# Side-chain replacements in a minibinder modelled against an ArsR-type protein

A tryptophan, flanked by valine and glutamate in a helical stretch, is the most distinctive residue of the site examined here. It belongs to the target, an HTH arsR-type domain-containing protein. The binder was a 72-residue miniprotein with two helices joined by a loop. All structures and reported effects on binding came from computation, not experiment.

Target sequence: MGKYDPAIQEIFHALADPTRCAIVAALGQGPCTVSMLAEPFQMALPSLMKHLAVLERSGVVRSHKQGRIRTCELVPARLEQAEQWLAAQRAVWEARADRMVAFVETLHRQEQAHGRGRR

Starting binder sequence: ESKAIRLLESFLRQFKRFEKILKREIKVLAKSSVNPAMARFLEFQLDRMEKKFAKYMKIVESFLERLKKQES

Predicted structure:
Amino acid sequence: MGKYDPAIQEIFHALADPTRCAIVAALGQGPCTVSMLAEPFQMALPSLMKHLAVLERSGVVRSHKQGRIRTCELVPARLEQAEQWLAAQRAVWEARADRMVAFVETLHRQEQAHGRGRR
Amino acid sequence: ESKAIRLLESFLRQFKRFEKILKREIKVLAKSSVNPAMARFLEFQLDRMEKKFAKYMKIVESFLERLKKQES
């Protein structure tokens, strides 16, 4: 888990909601205005804005205003960063597990060579 | 041997907790992926990870249980 990297934790927190996942999927088709996002979800604007705020805080979504129109877009690099972090964490833990298995195998060989006696 | 038991128990606790968290986060990211190929890749990696971690856990758990029997 990203407990040692607050930025990564924020990404996973933002994506841990079905509505926010759907918003991200919609933005995968291209930038959308807030109005365009509100219609398919049939949700009140304040609720949508809360979800968007969470996504923006994480960096997964960014928005900009031109006049009265706010347009949201996906930041694919942030999703890639999360995937890369997961891959790195997996590699670290696999290496730790490999070392632990090697330790166990060494103890097993020593046990067999000396019966049940101490080393 | 009681040092080995404590080390192995600590490792298993941390590993199981880590695996649970990692599985959850991979699933979240796969559901959020706008790229279907990336989603399939993440699900494939999850399957591979589950199999590899199960193998690691079986080896360590089997040895731990033997050590506990000897020390009792």
């Amino acid at each position: 888990m990203g407990k040692y990297d607050p930025a990564i934790q924020e990404i996973f927190h933002a994506l841990a909601d079905p509505t926010r996942c759907a918003i991200v999927a919609a933005l995968g088709q291209g930038p959308c205005t807030v109005s365009m996002l509100a219609e398919p979800f049939q949700m009140a604007l304040p609720s949508l804005m809360k979800h968007l705020a969470v996504l923006e805080r994480s960096g997964v979504v960014r928005s900009h205003k031109q006049g009265r129109i706010r347009t949201c877009e996906l930041v694919p690099a942030r999703l890639e960063q999360a995937e890369q972090w997961l891959a790195a964490q997996r590699a670290v833990w696999e290496a730790r597990a490999d070392r632990m298995v090697a330790f166990v195998e060494t103890l097993h060989r020593q046990e067999q060579a000396h019966g049940r006696g101490r080393r | 041997e009681s040092k080995a038991i404590r080390l192995l128990e600590s490792f298993l606790r941390q590993f199981k907790r880590f695996e649970k968290i990692l599985k959850r986060e991979i699933k979240v990211l796969a559901k959020s992926s706008v790229n279907p190929a990336m989603a399939r890749f993440l699900e494939f990696q999850l399957d591979r990870m589950e199999k590899k971690f199960a193998k690691y856990m079986k080896i360590v758990e089997s040895f731990l249980e033997r050590l506990k029997k000897q020390e009792s």

Each mutant carried a single replacement in the binder and was compared with the current lead, the best design up to that point. The starting sequence was the first lead.

## The first helix and the connecting loop

Given L8R, the model expected diminished binding. The replacement put a charged arginine in place of leucine early in the binder's first helix. Neither sequence could be placed reliably on the target, so no contacts were available to explain the decline. Leu8 was kept.

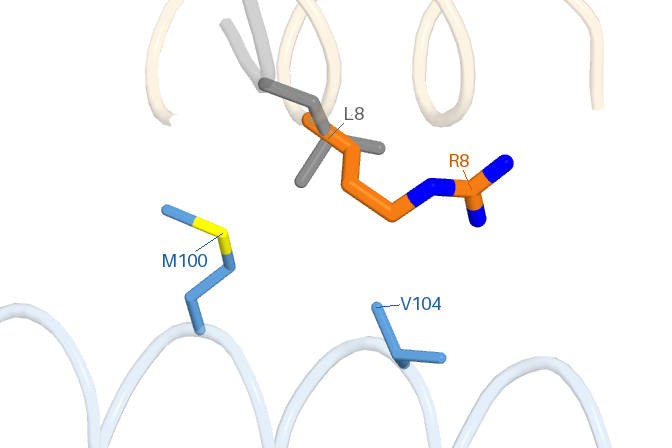
L8R near target Met100 and Val104, with the old side chain in gray, the new one in orange and target residues in blue. Dashes in these pictures mark polar contacts in a single prediction; some don't hold up in repeat predictions, and the text doesn't count them.

Following S32A, the binder was predicted to hold the target far more tightly. Where the serine version had no dependable placement, the mutant adopted a defined one, with Ala32, at the end of the first helix, resting against target Leu15. Removing the hydroxyl plausibly avoided burying a polar group beside a hydrocarbon side chain. S32A was carried forward as the current lead.

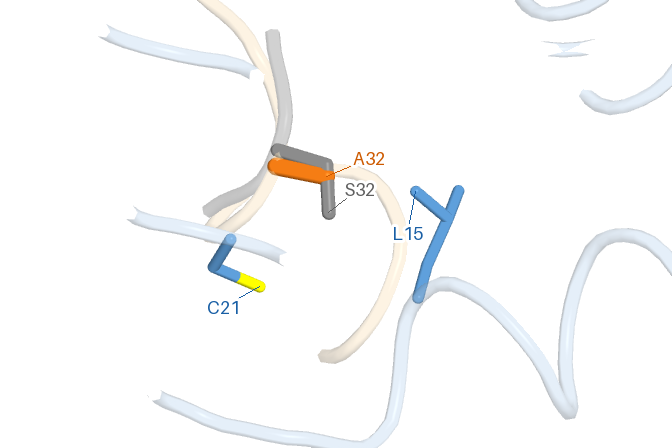
S32A with target Leu15 and Cys21.

Benchmarked against the current lead, V34G ranked lower for predicted binding. Val34, in the binder's loop, had nestled against target Val24, Gly28 and Leu74, whereas glycine only grazed target Ala25 and Gly28. Contacts were both gained and lost elsewhere, but the simplest inference was that this nonpolar patch needed a side chain to cover it. Valine was retained.

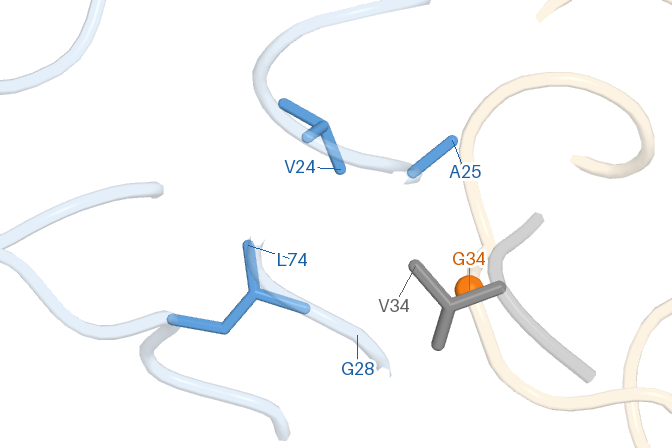
V34G with target Val24, Ala25, Gly28 and Leu74.

## The second helix and the target's acidic residues

It seemed that Y56K left predicted affinity about where it was. Tyr56, in the binder's second helix, had lain against target Ala97, Asp98 and Val101 and hydrogen-bonded to Asp98. Lysine kept the Val101 contact and formed salt bridges with target Glu94 and Asp98. Charge pairing may have compensated for the lost ring, but with no clear gain the lead kept tyrosine.

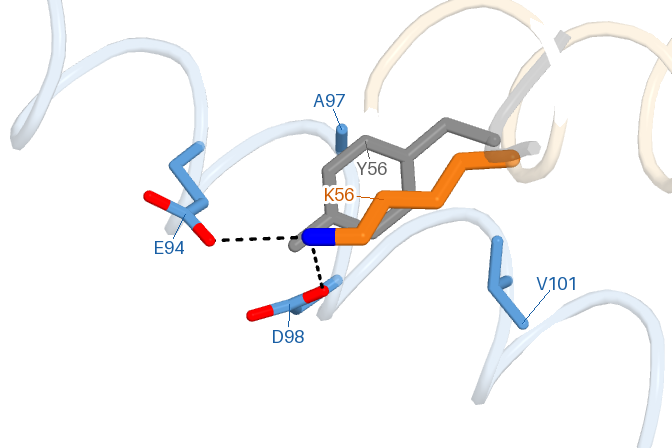
Y56K with target Glu94, Ala97, Asp98 and Val101.

In our computational screen, R66E was predicted to weaken binding. Arg66, late in the binder's second helix, had made a hydrogen bond to target His108 and a salt bridge with target Glu111. Glutamate lost both and placed its negative charge close to Glu111. Attraction had probably become repulsion, and the replacement was dropped.

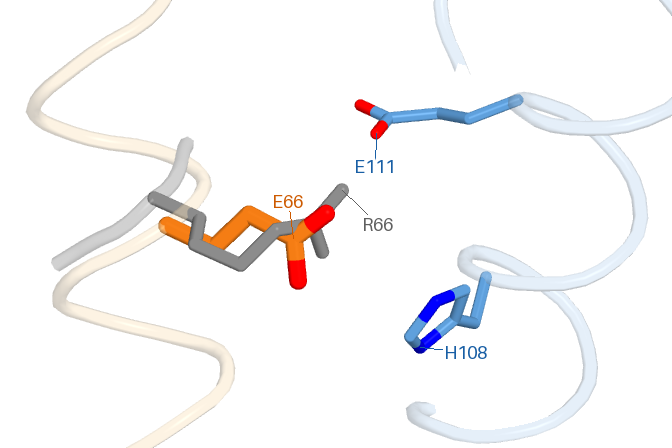
R66E with target His108 and Glu111.

## The loop and the ends of the helices

If V34R were made, binding would probably be severely compromised. The binder's loop valine had covered target Val24, Gly28 and Leu74, but with arginine the complex could no longer be modelled with confidence. Taken with the glycine mutant, this suggested that the patch suited a compact hydrophobic side chain better than either an empty space or a long, charged one. Val34 stayed.

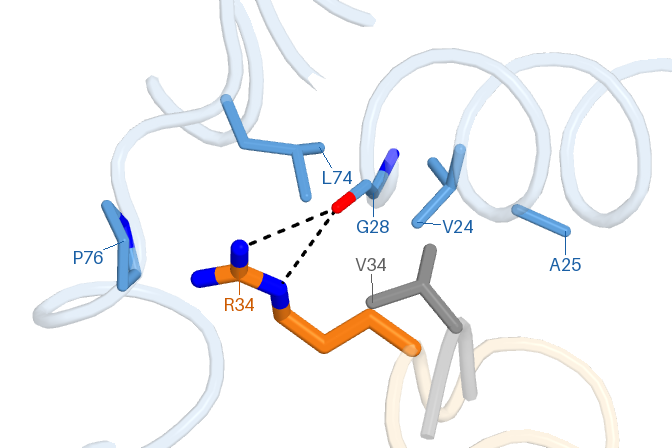
V34R with target Val24, Ala25, Gly28, Leu74 and Pro76.

Given K68D, the model expected weaker binding. Neither residue at this position, near the end of the binder's second helix, made lasting contact with the target, and the new contacts of binder Ala4 and Leu8 did not explain the decline. An indirect cause was possible, since aspartate is a poorer helix former than lysine and reverses its charge. Lysine was kept.

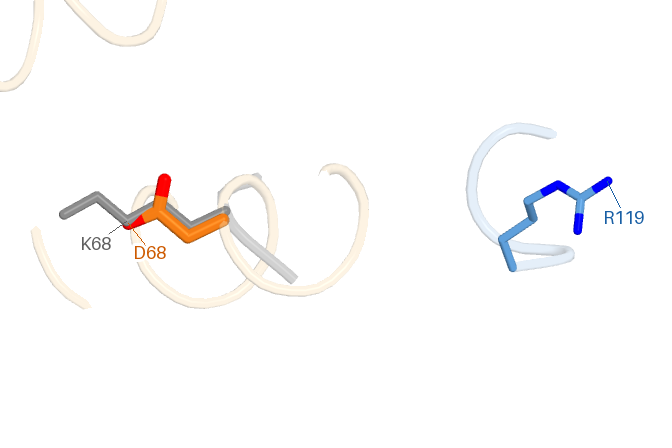
K68D with target Arg119.

Following V28Y, the binder was predicted to hold the target much less tightly. Val28, late in the binder's first helix, had fitted against target Phe12, Leu15 and Ala16. Tyrosine kept the latter two but lost Phe12, while binder Glu25 lost its packing against target Tyr4. The ring was probably too large for the space and disturbed the neighbouring fit, so valine was retained.

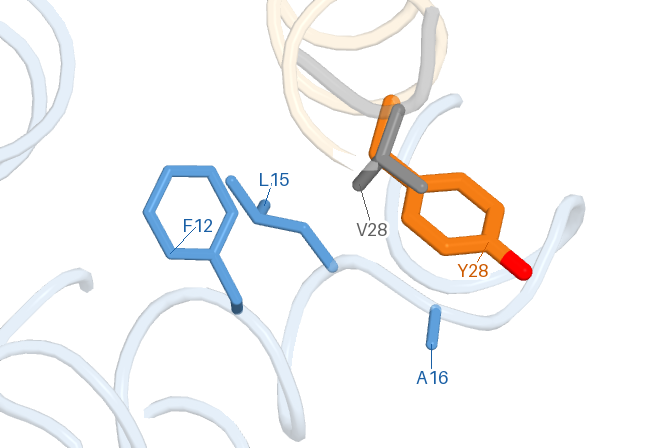
V28Y with target Phe12, Leu15 and Ala16.

Benchmarked against the current lead, A32F ranked far lower for predicted binding. Binder Ala32 had sat against target Leu15, and phenylalanine left the binder without a reliable placement. Since polar serine had also fared poorly, the position appeared to need a residue that was small as well as nonpolar. Alanine stayed.

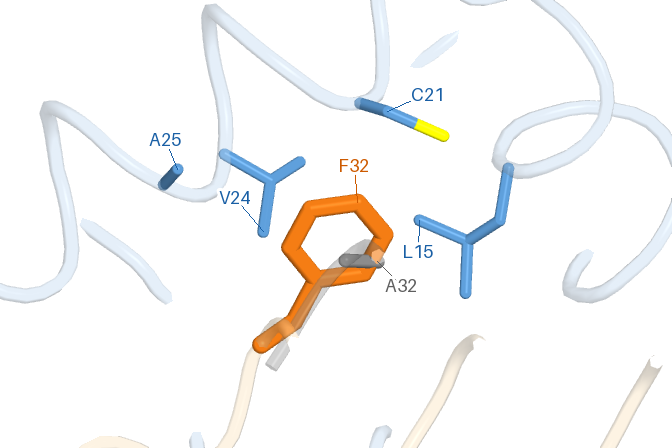
A32F with target Leu15, Cys21, Val24 and Ala25.

## Along the faces of the two helices

It appeared that F18R left predicted affinity essentially unchanged. Phe18, midway along the binder's first helix, had touched target Met1, Gln89 and Trp93. Arginine kept only Trp93, and binder Leu22 lost contact with target Leu86. Arginine can lie favorably against an aromatic ring, which may explain why these losses were tolerated. The lead kept phenylalanine.

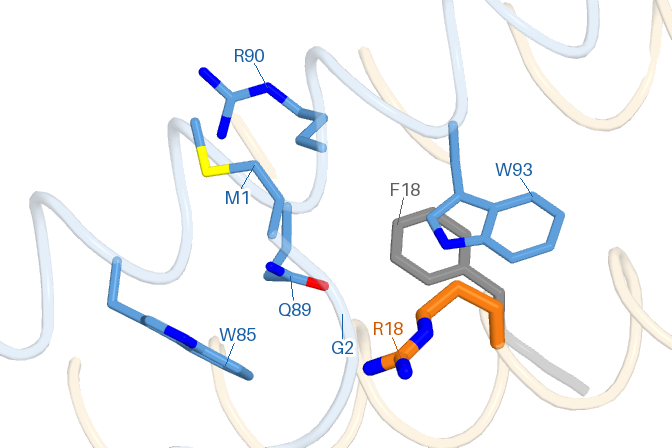
F18R with target Met1, Gln89, Arg90 and Trp93 among the surrounding residues.

In our computational screen, I59L was predicted to reduce binding. Both isomers, in the binder's second helix, rested against target Val101, and binder Leu8 even gained contact with target Phe103. The contacts therefore did not explain the result, although the different branching of leucine may have fitted less well. Ile59 was kept.

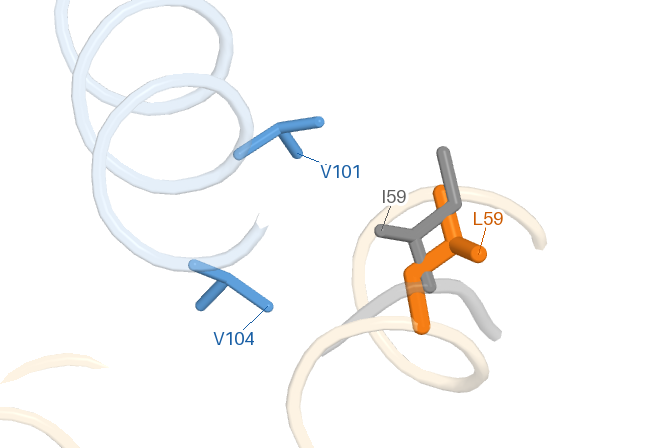
I59L with target Val101 and Val104.

If A32M were made, binding would probably be greatly impaired. In place of the contact between binder Ala32 and target Leu15, methionine gave no trustworthy arrangement of the complex. Even a flexible nonpolar chain was apparently too much here, supporting the size limit inferred from phenylalanine. Alanine was again retained.

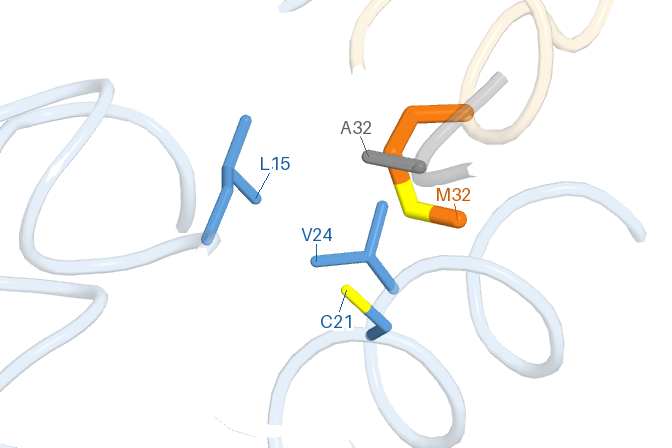
A32M with target Leu15, Cys21 and Val24.

Given F15Y, the model expected improved binding. Phe15, in the binder's first helix, had contacted target Trp93 and Ala97, whereas tyrosine touched only Ala97. Meanwhile, binder Lys52 moved its salt bridge from target Glu94 to Asp98, and binder Phe53 lost contact with Glu94. The added hydroxyl showed no hydrogen bond to the target, and these shifts did not clearly account for the gain. The mutant became the current lead.

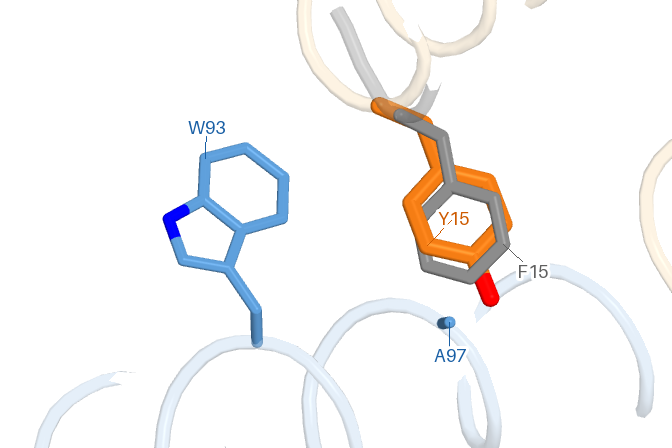
F15Y with target Trp93 and Ala97.

Following I26Y, the binder was predicted to hold the target more tightly. Ile26, in the binder's first helix, had touched only target Leu86. Tyrosine kept that contact, extended along target Arg90 and hydrogen-bonded to it. Elsewhere, binder Tyr15 reached target Trp93, Leu22 met target Gln89 and Phe41 met target Glu83, although binder Lys52 lost its bridge to Asp98. A ring with a polar tip probably suited the adjoining leucine and arginine. I26Y joined S32A and F15Y in the current lead.

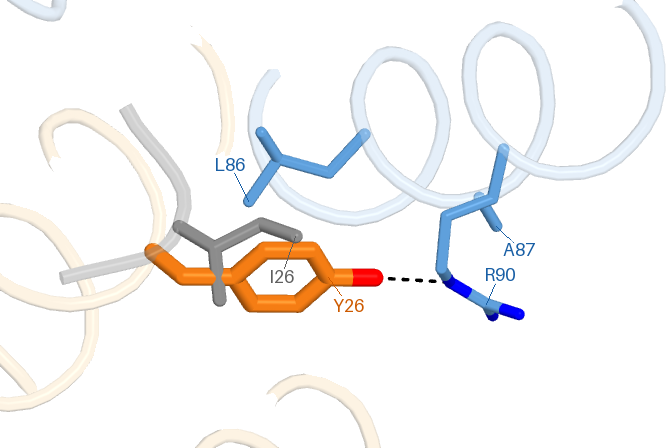
I26Y with target Leu86, Ala87 and Arg90.

## The edges of the interface

Benchmarked against the current lead, K31Y ranked lower for predicted binding. Lys31, near the end of the binder's first helix, had only brushed target Cys21. Tyrosine settled against that residue, and binder Val34 gained contact with target Ala25. More contact thus came with a poorer outcome, for no evident reason, and lysine was kept.

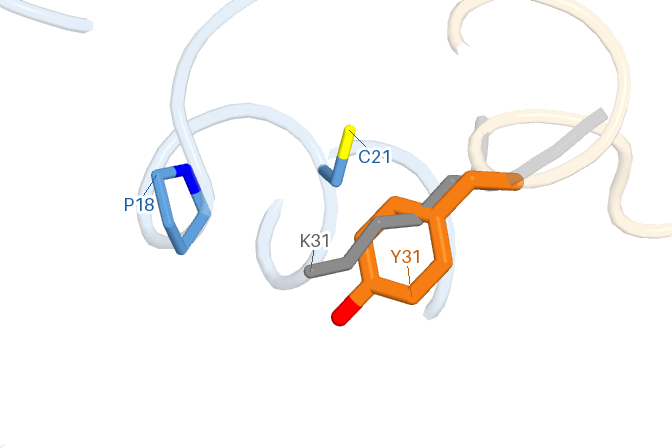
K31Y with target Pro18 and Cys21.

It seemed that K69A left predicted affinity much as it was. Neither lysine nor alanine, near the end of the binder's second helix, engaged the target persistently. The side chain probably contributed little to the interface, and the lead was unchanged.

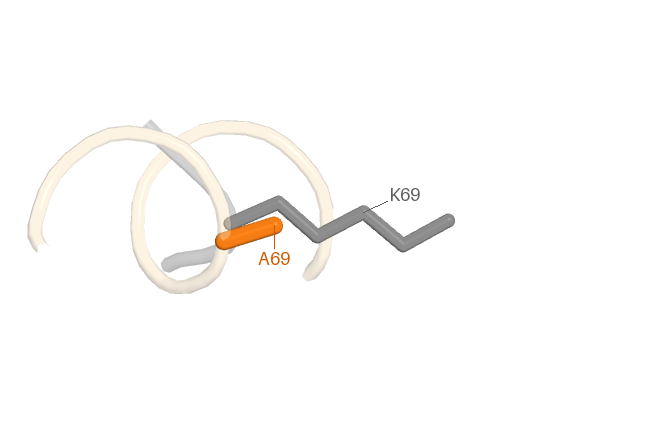
K69A, with no target residue close enough to be drawn.

In our computational screen, Q70A was predicted to leave binding about the same. Binder Gln70 had hydrogen-bonded to target Glu111, which alanine could not do. A bond at the tip of a helix, probably in competition with water, appeared to be worth little. The lead nevertheless kept glutamine, as alanine offered no gain.

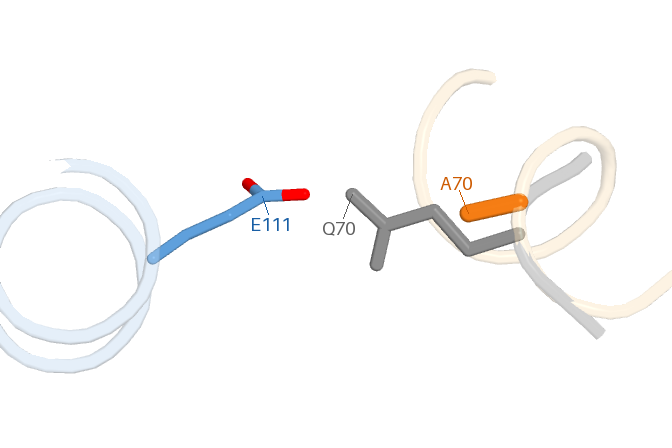
Q70A with target Glu111.

If M38F were made, binding would probably be little affected. Met38, early in the binder's second helix, had no persistent target partner, while phenylalanine lay against target Leu79, Glu80 and Glu83. Binder Leu29 also exchanged target Leu86 for Leu79. That exchange, or the partly acidic surroundings of the ring, may have limited any benefit. Methionine stayed.

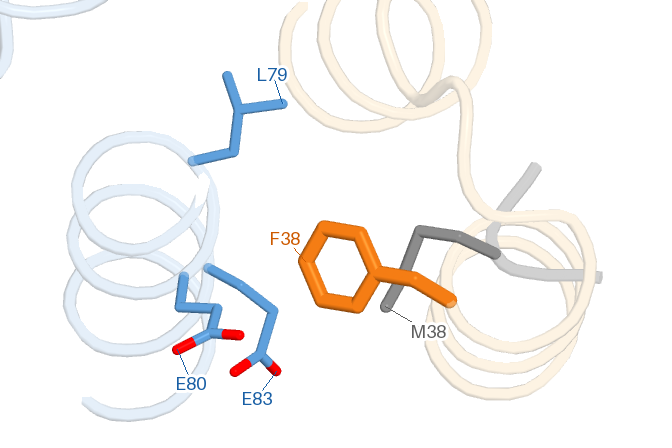
M38F with target Leu79, Glu80 and Glu83.

Given E25R, the model expected essentially unaltered binding. Glu25, in the binder's first helix, had touched target Tyr4 and Phe12 and hydrogen-bonded to Tyr4. Arginine kept Phe12 and reached target Trp85, but both it and binder Ile21 were out of contact with Tyr4. Trading one aromatic partner for another apparently balanced out despite the reversed charge, and the lead kept glutamate.

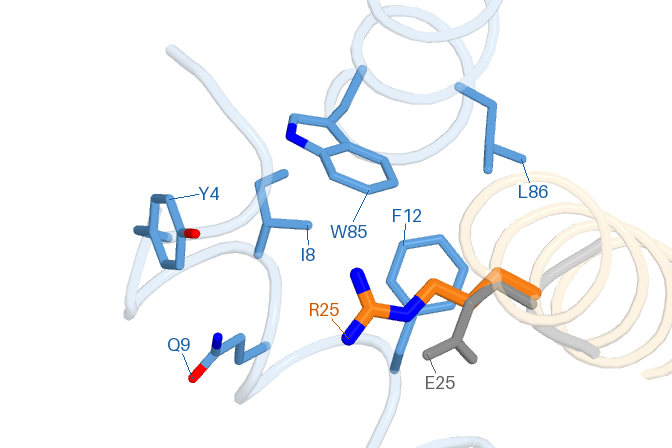
E25R with target Tyr4, Phe12 and Trp85 among the surrounding residues.

## The assembled interface

The best design carried F15Y, I26Y and S32A. It ranked far above the starting sequence for predicted binding, and its interface was modelled with confidence.

Final binder sequence: ESKAIRLLESFLRQYKRFEKILKREYKVLAKASVNPAMARFLEFQLDRMEKKFAKYMKIVESFLERLKKQES

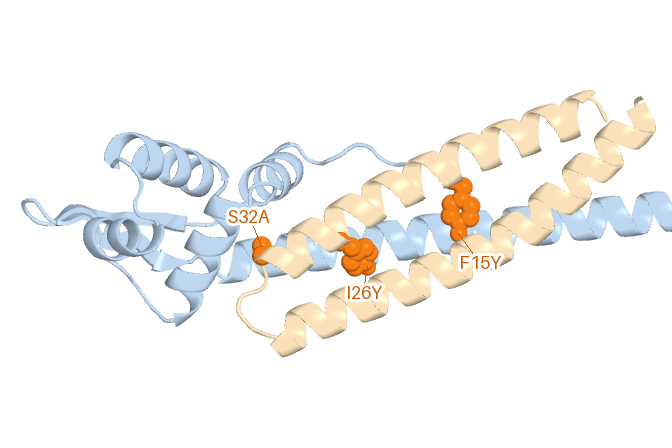
The final complex, with the target in pale blue, the binder in pale orange and side chains that differ from the start as orange spheres.

The predictions were most sensitive around the end of the binder's first helix and the loop. They favored alanine at position 32 against target Leu15, valine at 28 against target Phe12, Leu15 and Ala16, and valine at 34 against target Val24, Gly28 and Leu74. This region appeared to want small or compact nonpolar side chains.

Larger residues were favored along the target's helical stretch from Leu86 to Glu111. These were tyrosine at binder position 26, reaching target Leu86 and Arg90, and tyrosine at 15, beside target Trp93 and Ala97. Isoleucine was preferred to leucine at 59, against target Val101, and arginine to glutamate at 66, opposite target Glu111. Binder Leu7, Leu8, Phe11, Leu22, Leu29 and Phe63 supplied further hydrophobic contact, though of these only Leu8 was varied. Positions 18, 25, 38, 56, 69 and 70 each tolerated the one alternative tried.

The predictions argued most strongly against bulk at binder positions 28 and 32, serine at 32 and arginine at 34. They also disfavored glycine at 34, tyrosine at 31, arginine at 8 and acidic residues at 66 or 68. Overall, they favored side chains matched to the local space and polarity over those that simply added contact.